# Mutating a helical minibinder against a DUF4296 protein

The surface this binder covered was a mostly helical patch near the C-terminus of a DUF4296 domain-containing protein from a Bacteroidota bacterium, with aromatic, aliphatic and polar side chains side by side.

Target sequence: MKTLLSTFILLLLLSSCKKEIENVYAIDPVYVSQSGQKNNLKSDLQFVSIAYSDLFGQQISVQELNALLAGYNSVGDKALVIDLIIRNLLVKPGIIKSTQQDMQNDPDAFIDATFERFFVREANEMERWYFGNSIKANSQLLPEDIYYALMSAEEYRHY

Starting binder: SNSVLPMAFRIFQRLSRDGDPSPEGIEEALEEIREYKEENPDLSEADKKILDALEDYLRKLLQ

Co-folded model of the target and the binder:
């Protein structure tokens, strides 16, 4: 009778399930910054889930999340992995984006909406001035260029 | 391709993190922009305009 072996295998399976459950629940962003500054670094799972939701307006599936993270697992440079994920998401069909014409016609409205979308705040005077002038100076600038700038920032990496 | 917008925005956020930027912080940012231009001599006209505008803004803050 091999009851001890069966018990050992069951215990190993419970450990594996616990790890999977923890990975899924690591997407849940339950923390608060005292200063109102975003001092807590997003985990890779949180980053991808939030970035996807901000771009597509819907929650990423576990299958898509695992595929994106697995696709860069062999890359040792974490900053490079984050940048590649942002670039990959921005070229996917179905992102919610402004038109270039709407951005060029009312840059201040676009900037404030974009900051609210990615940072949950309005742009400050320096940020609005900088991005406003950049948009006015470059008629070829795309909304995705602004999304990329915000998603690449340290503020987006922290919560 | 590689826009300078993320790098320029990172400089703005670092300078504004704790309120008004210090003169020392502004000078460091100007040096960072200058070094970037030297290391990237093939910047597009649009990218150059973005960095030039940032430098002009920072120099006005020092005055």

All structures and outcomes here were computed, and no affinity was measured. Each variant was built on and compared with the best design so far, called the reference. The binder had 63 residues, so anything numbered above 100 belongs to the target.

## 1. Pro6Asn and Gln13Lys

Both mutations sat in binder helix 1. The starting design had no reliable pose, so neither original residue had known partners. Predicted affinity fell. The variant could not be placed reliably either, leaving no structural explanation.

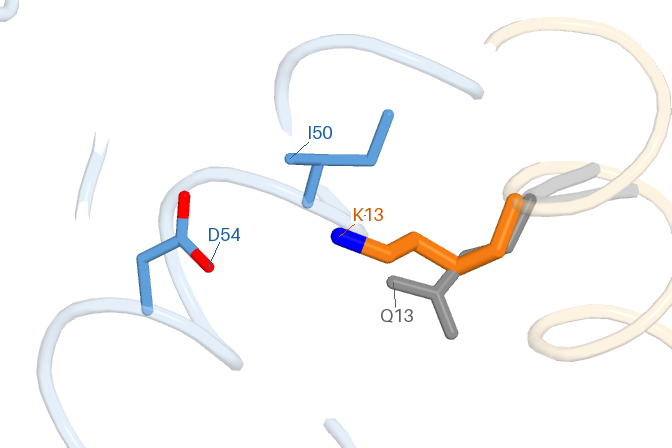
Gln13Lys near target Ile50 and Asp54, with the old binder laid onto the new pose (old side chain gray, new one orange, target residues blue). In every panel, a dashed line is a polar contact in that particular model; some don't hold up in repeat predictions, and the text doesn't count them.

## 2. Ser1Thr and Leu5Ala

Ser1 lay in the N-terminal loop and Leu5 in helix 1, both without assignable contacts. The pair came out behind in the prediction. The pose stayed uncertain; losing leucine's hydrophobic bulk may have mattered, but that mutation was not isolated.

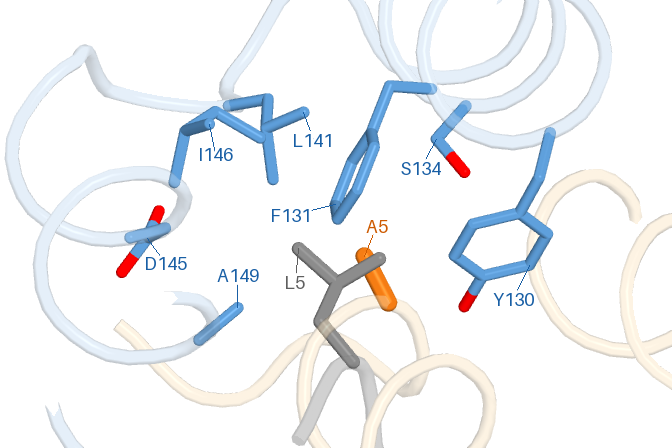
Leu5Ala with target Tyr130, Phe131, Leu141 and neighbors.

## 3. Phe12Tyr

This added a hydroxyl to Phe12 in helix 1, whose partners were also unknown. Predicted affinity stayed about level, and the starting design remained the reference. Tyr12 hydrogen-bonded to Asn124 and packed against Met126 and Glu127, but these contacts brought no clear advantage.

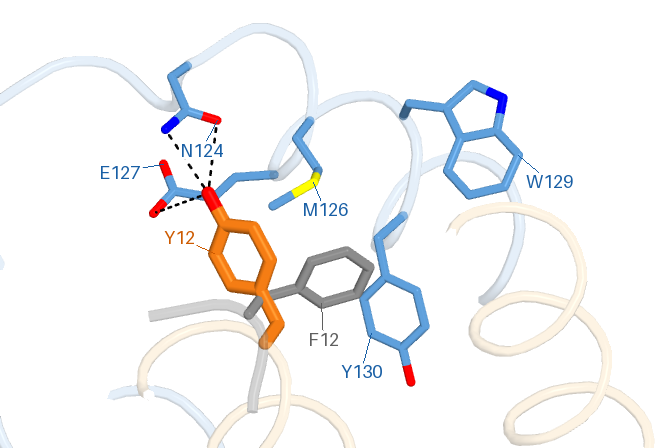
Phe12Tyr with target Asn124, Met126, Glu127, Trp129 and Tyr130.

## 4. Asn2Ile and Phe12Met

Loop residue Asn2 and helix residue Phe12, neither reliably placed, both became flexible or branched hydrophobic residues. Predicted affinity rose, making this the new reference. Ile2 rested on Tyr148, and Met12 lay against Met126, Glu127 and Tyr130. Nonpolar packing at either site could explain the gain.

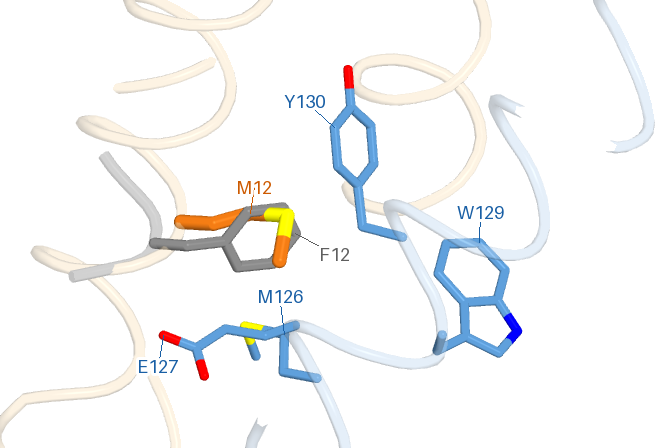
Phe12Met with target Met126, Glu127, Trp129 and Tyr130.

## 5. Ala8Arg

Ala8, in helix 1, packed against Tyr130. Replacing it with arginine was predicted to weaken binding greatly. No dependable pose remained, probably because a long, charged side chain could not fit where a methyl group had met the ring.

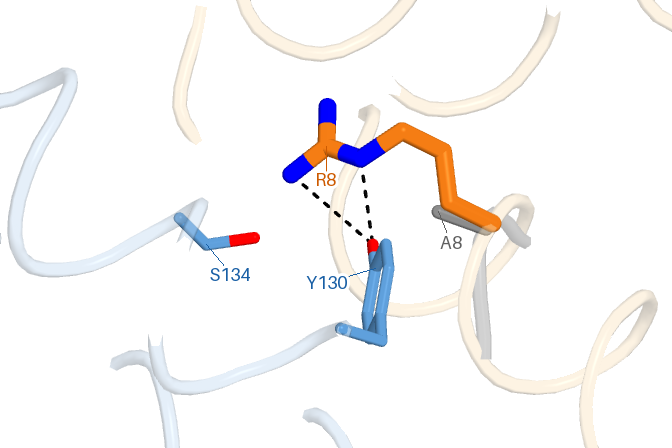
Ala8Arg with target Tyr130 and Ser134.

## 6. Leu5Ile and Lys49Tyr

Leu5 touched Tyr130, Phe131, Asp145, Ile146 and Ala149, while Lys49 in helix 3 only grazed Ala137. The prediction was essentially unchanged, so neither mutation was kept.

The binder shifted, putting Ile5 against Phe131, Ser134 and Leu141, and Tyr49 against Ala137. Binder Ala46 also reached Asn138, and binder Ile50 packed on Tyr130 and Ser134. The new packing seems to have roughly offset what was lost.

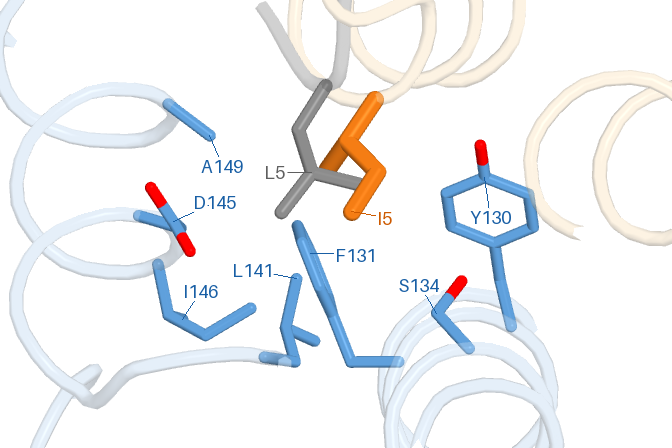
Leu5Ile with target Tyr130, Phe131, Ser134, Leu141 and neighbors.

## 7. Met12Glu

Glutamate replaced the methionine lying against Met126, Glu127 and Tyr130. Predicted affinity decreased, and the pose became uncertain. A likely cause was a negative charge placed beside Glu127, at a site that had offered nonpolar packing.

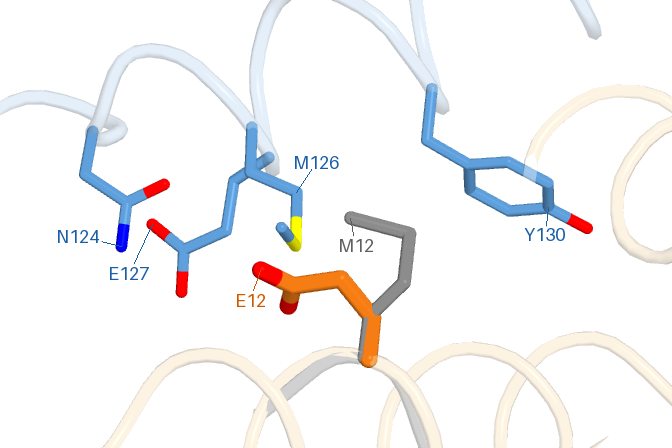
Met12Glu laid onto the earlier design's pose, with target Asn124, Met126, Glu127 and Tyr130.

## 8. Met12His and Lys49Asn

These mutations changed Met12, with its packing around Met126, and Lys49, with its faint contact to Ala137. The variant came out behind in the prediction and had no trustworthy pose. A rigid, polar histidine may have replaced methionine poorly, though Asn49 could also have contributed.

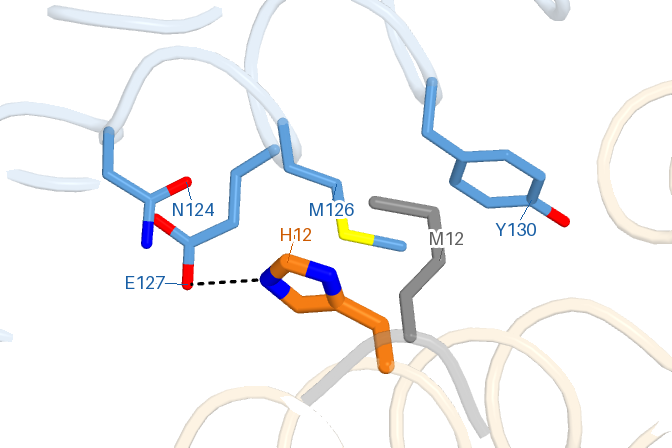
Met12His with target Asn124, Met126, Glu127 and Tyr130.

## 9. Pro6Met and Met12Gly

Pro6 sat against Tyr148, Ala149 and Ser152, and Met12 against Met126, Glu127 and Tyr130. Predicted affinity fell sharply, and the binder could no longer be placed with confidence. Glycine removes side-chain packing and tends to destabilize helices, while methionine may have crowded the proline's site.

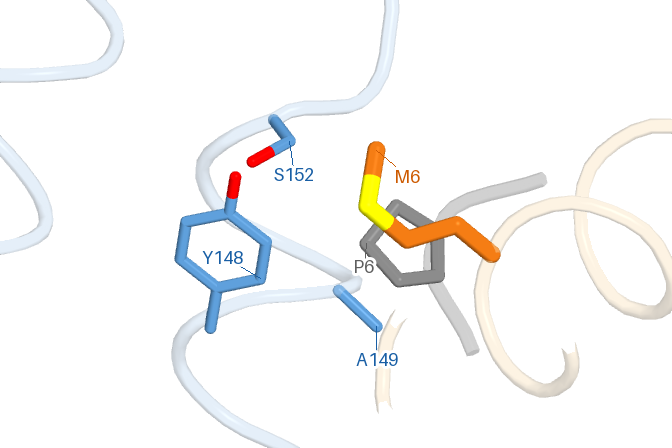
Pro6Met with target Tyr148, Ala149 and Ser152.

## 10. Ser3Lys and Pro6Trp

Ser3, in the N-terminal loop, just brushed Asp145, and Pro6 occupied its spot by Tyr148 and Ala149. Together the mutations were predicted to weaken binding substantially. The model gave no firm pose. As in variant 9, position 6 may have lacked room for a large residue, but both tests included another mutation.

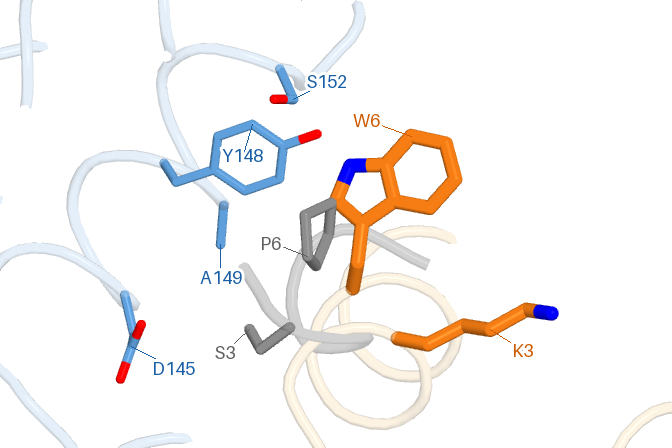
Pro6Trp and Ser3Lys with target Asp145, Tyr148, Ala149 and Ser152.

## 11. Phe9Ile

Phe9, in helix 1, filled a largely hydrophobic pocket formed by Phe115, Phe119, Glu127, Phe131, Leu150 and Ala153. With isoleucine there, predicted affinity decreased and the pose was unreliable. Hydrophobicity alone was apparently insufficient: a shorter, branched side chain probably could not match the ring's reach among the target's phenylalanines.

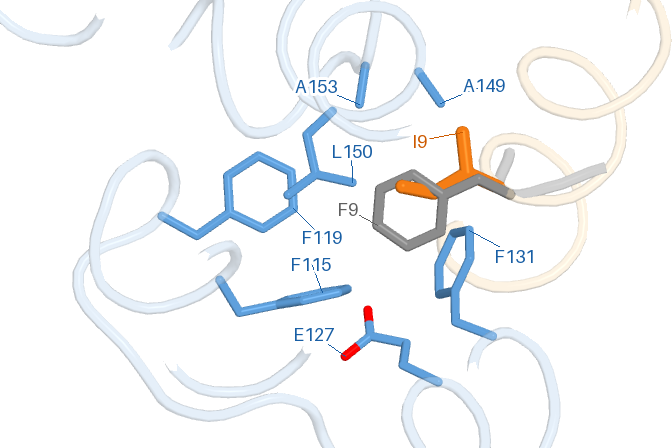
Phe9Ile with target Phe115, Phe119, Phe131, Leu150 and neighbors.

## 12. Phe9Glu and Gln13Arg

Here the pocket residue Phe9 changed along with Gln13, which hydrogen-bonded to Glu155. This variant finished far behind in the prediction, without a credible pose. Burying a carboxylate among aromatic rings and near Glu127 would be costly, although Arg13 may have shared the blame.

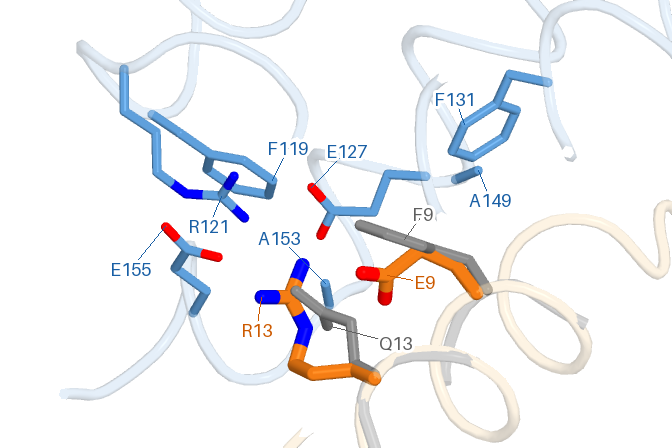
Phe9Glu and Gln13Arg laid onto the earlier design's pose, with target Phe119, Arg121, Glu127, Phe131 and Glu155.

## 13. Phe9Met and Gln13Arg

The same two contacts, Phe9 in its pocket and Gln13 with Glu155, were altered again, now with methionine at position 9. Predicted affinity fell.

Met9 touched only Phe119 and Phe131. Arg13 formed a salt bridge with Glu155 but came close to the like-charged Arg121, and binder Ile2 picked up Leu141. Incomplete pocket filling and charge repulsion could each have contributed. The loss was smaller than in variant 12, suggesting that the pocket tolerated methionine better than glutamate.

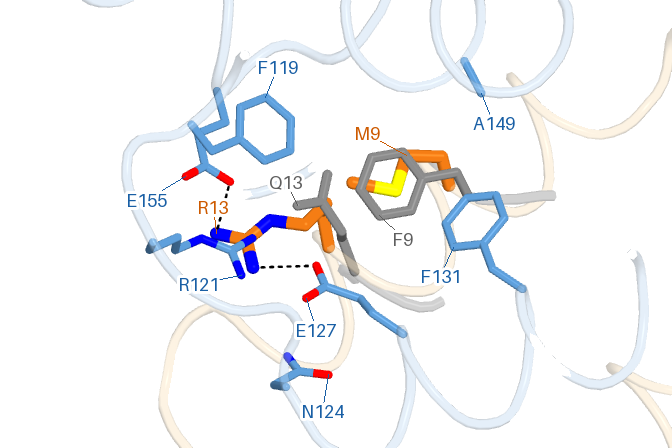
Phe9Met and Gln13Arg with target Phe119, Arg121, Phe131, Glu155 and neighbors.

## 14. Gln13Asn and Ile50Phe

Gln13 had its hydrogen bond to Glu155, and binder Ile50 in helix 3 had a backbone hydrogen bond with Tyr130. A steep decrease in predicted affinity followed, with no reliable pose. Asparagine may have been too short to reach Glu155, or phenylalanine too bulky beside Tyr130.

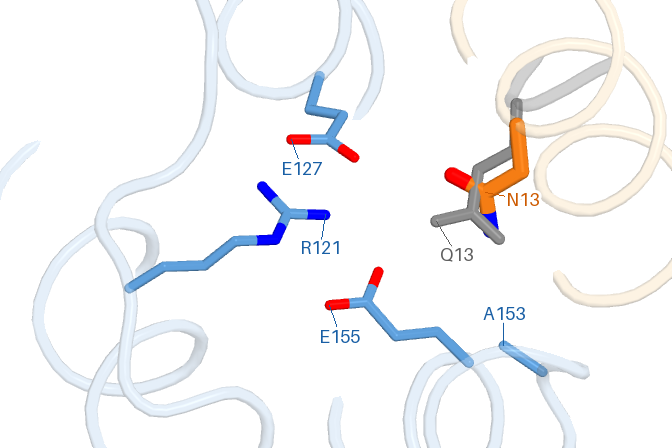
Gln13Asn with target Arg121, Glu127, Ala153 and Glu155.

## 15. Met12His and Ile50Phe

Both original residues contacted Tyr130, and Met12 also touched Met126 and Glu127. The combination was predicted to weaken binding severely, and its placement was uncertain. Both variants containing Phe50 fared worse than the His12 variant without it, which cast suspicion on that ring, though it was never tested alone.

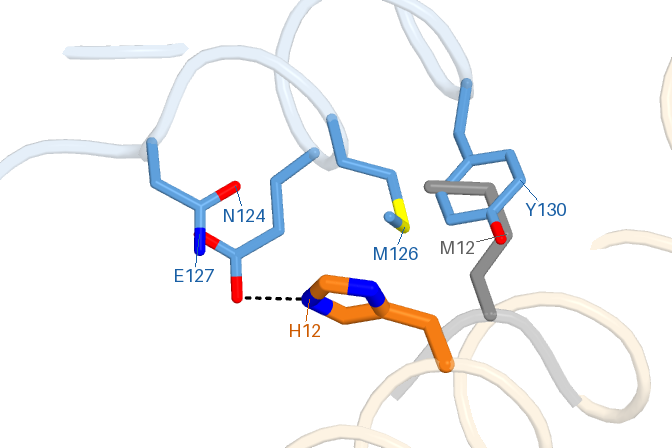
Met12His with target Asn124, Met126, Glu127 and Tyr130.

## 16. Ala53Asp

Ala53, in helix 3, made only marginal contact with Tyr130. With aspartate in its place, predicted affinity increased greatly, and this variant became the reference.

Asp53 hydrogen-bonded to Asn133 and packed against it. Elsewhere, binder Leu5 gained a backbone hydrogen bond with Tyr130, Phe9 reached that same ring, and Ala46 met Asn138. A carboxylate is a good acceptor for an asparagine amide, and this link plausibly anchored helix 3 and helped seat helix 1.

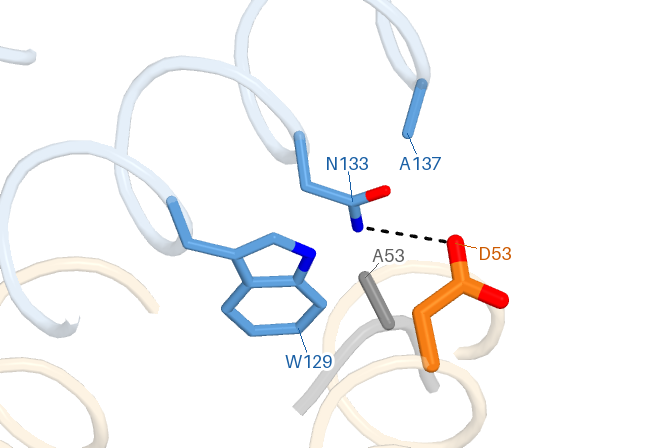
Ala53Asp with target Trp129, Asn133 and Ala137.

## 17. Leu54Met

Leu54, next along helix 3, scarcely reached Trp129. The methionine variant came out ahead in the prediction and was kept. Met54 packed on Tyr130, and binder Met12 gained contact with Trp129. The longer, unbranched side chain probably fitted this aromatic surface more easily.

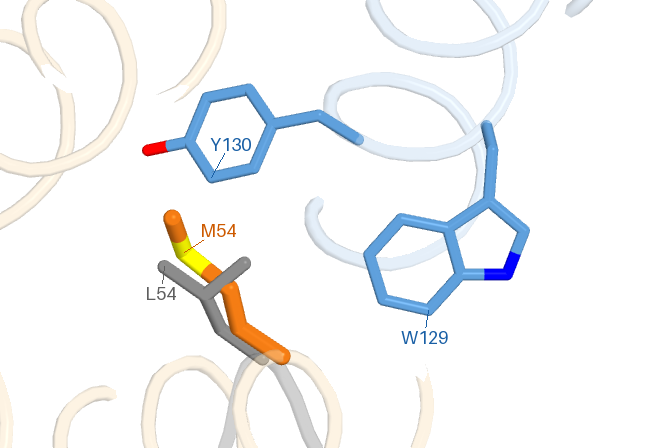
Leu54Met with target Trp129 and Tyr130.

## The resulting design and what the target wants

Variant 17 was the best overall, carrying Asn2Ile, Phe12Met, Ala53Asp and Leu54Met. Its predicted affinity was far above that of the start, and its interface was modelled with confidence.

Final binder: SISVLPMAFRIMQRLSRDGDPSPEGIEEALEEIREYKEENPDLSEADKKILDDMEDYLRKLLQ

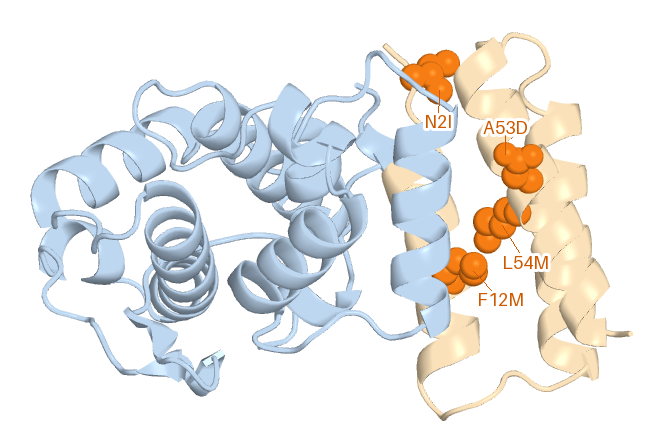
The final complex, with the target pale blue, the binder pale orange and the side chains that differ from the start as orange spheres.

On helix 1, the predictions favor phenylalanine at position 9, filling the pocket lined by Phe115, Phe119, Phe131 and Leu150. They favor a flexible hydrophobic residue at 12, against Met126, Trp129 and Tyr130, and a small one at 8. Leu5 and the compact Pro6 extended the packing, while neutral Gln13 hydrogen-bonded to Glu127 and Glu155, although those positions changed only in pairs. Ile2 was absent from the final contacts, so its value remained unclear.

On helix 3, they favor aspartate at 53 to pair with Asn133, and methionine at 54 against Tyr130, a ring contacted by both helices. Binder Leu15, Ser16, Pro21 and Tyr57 also packed around Met126, but were never varied.

The predictions argue against smaller or charged residues at 9, acid at 12 and arginine at 8. With less certainty, they also disfavor histidine or glycine at 12, bulky residues at 6 or 50, and a positive charge at 13 near Arg121.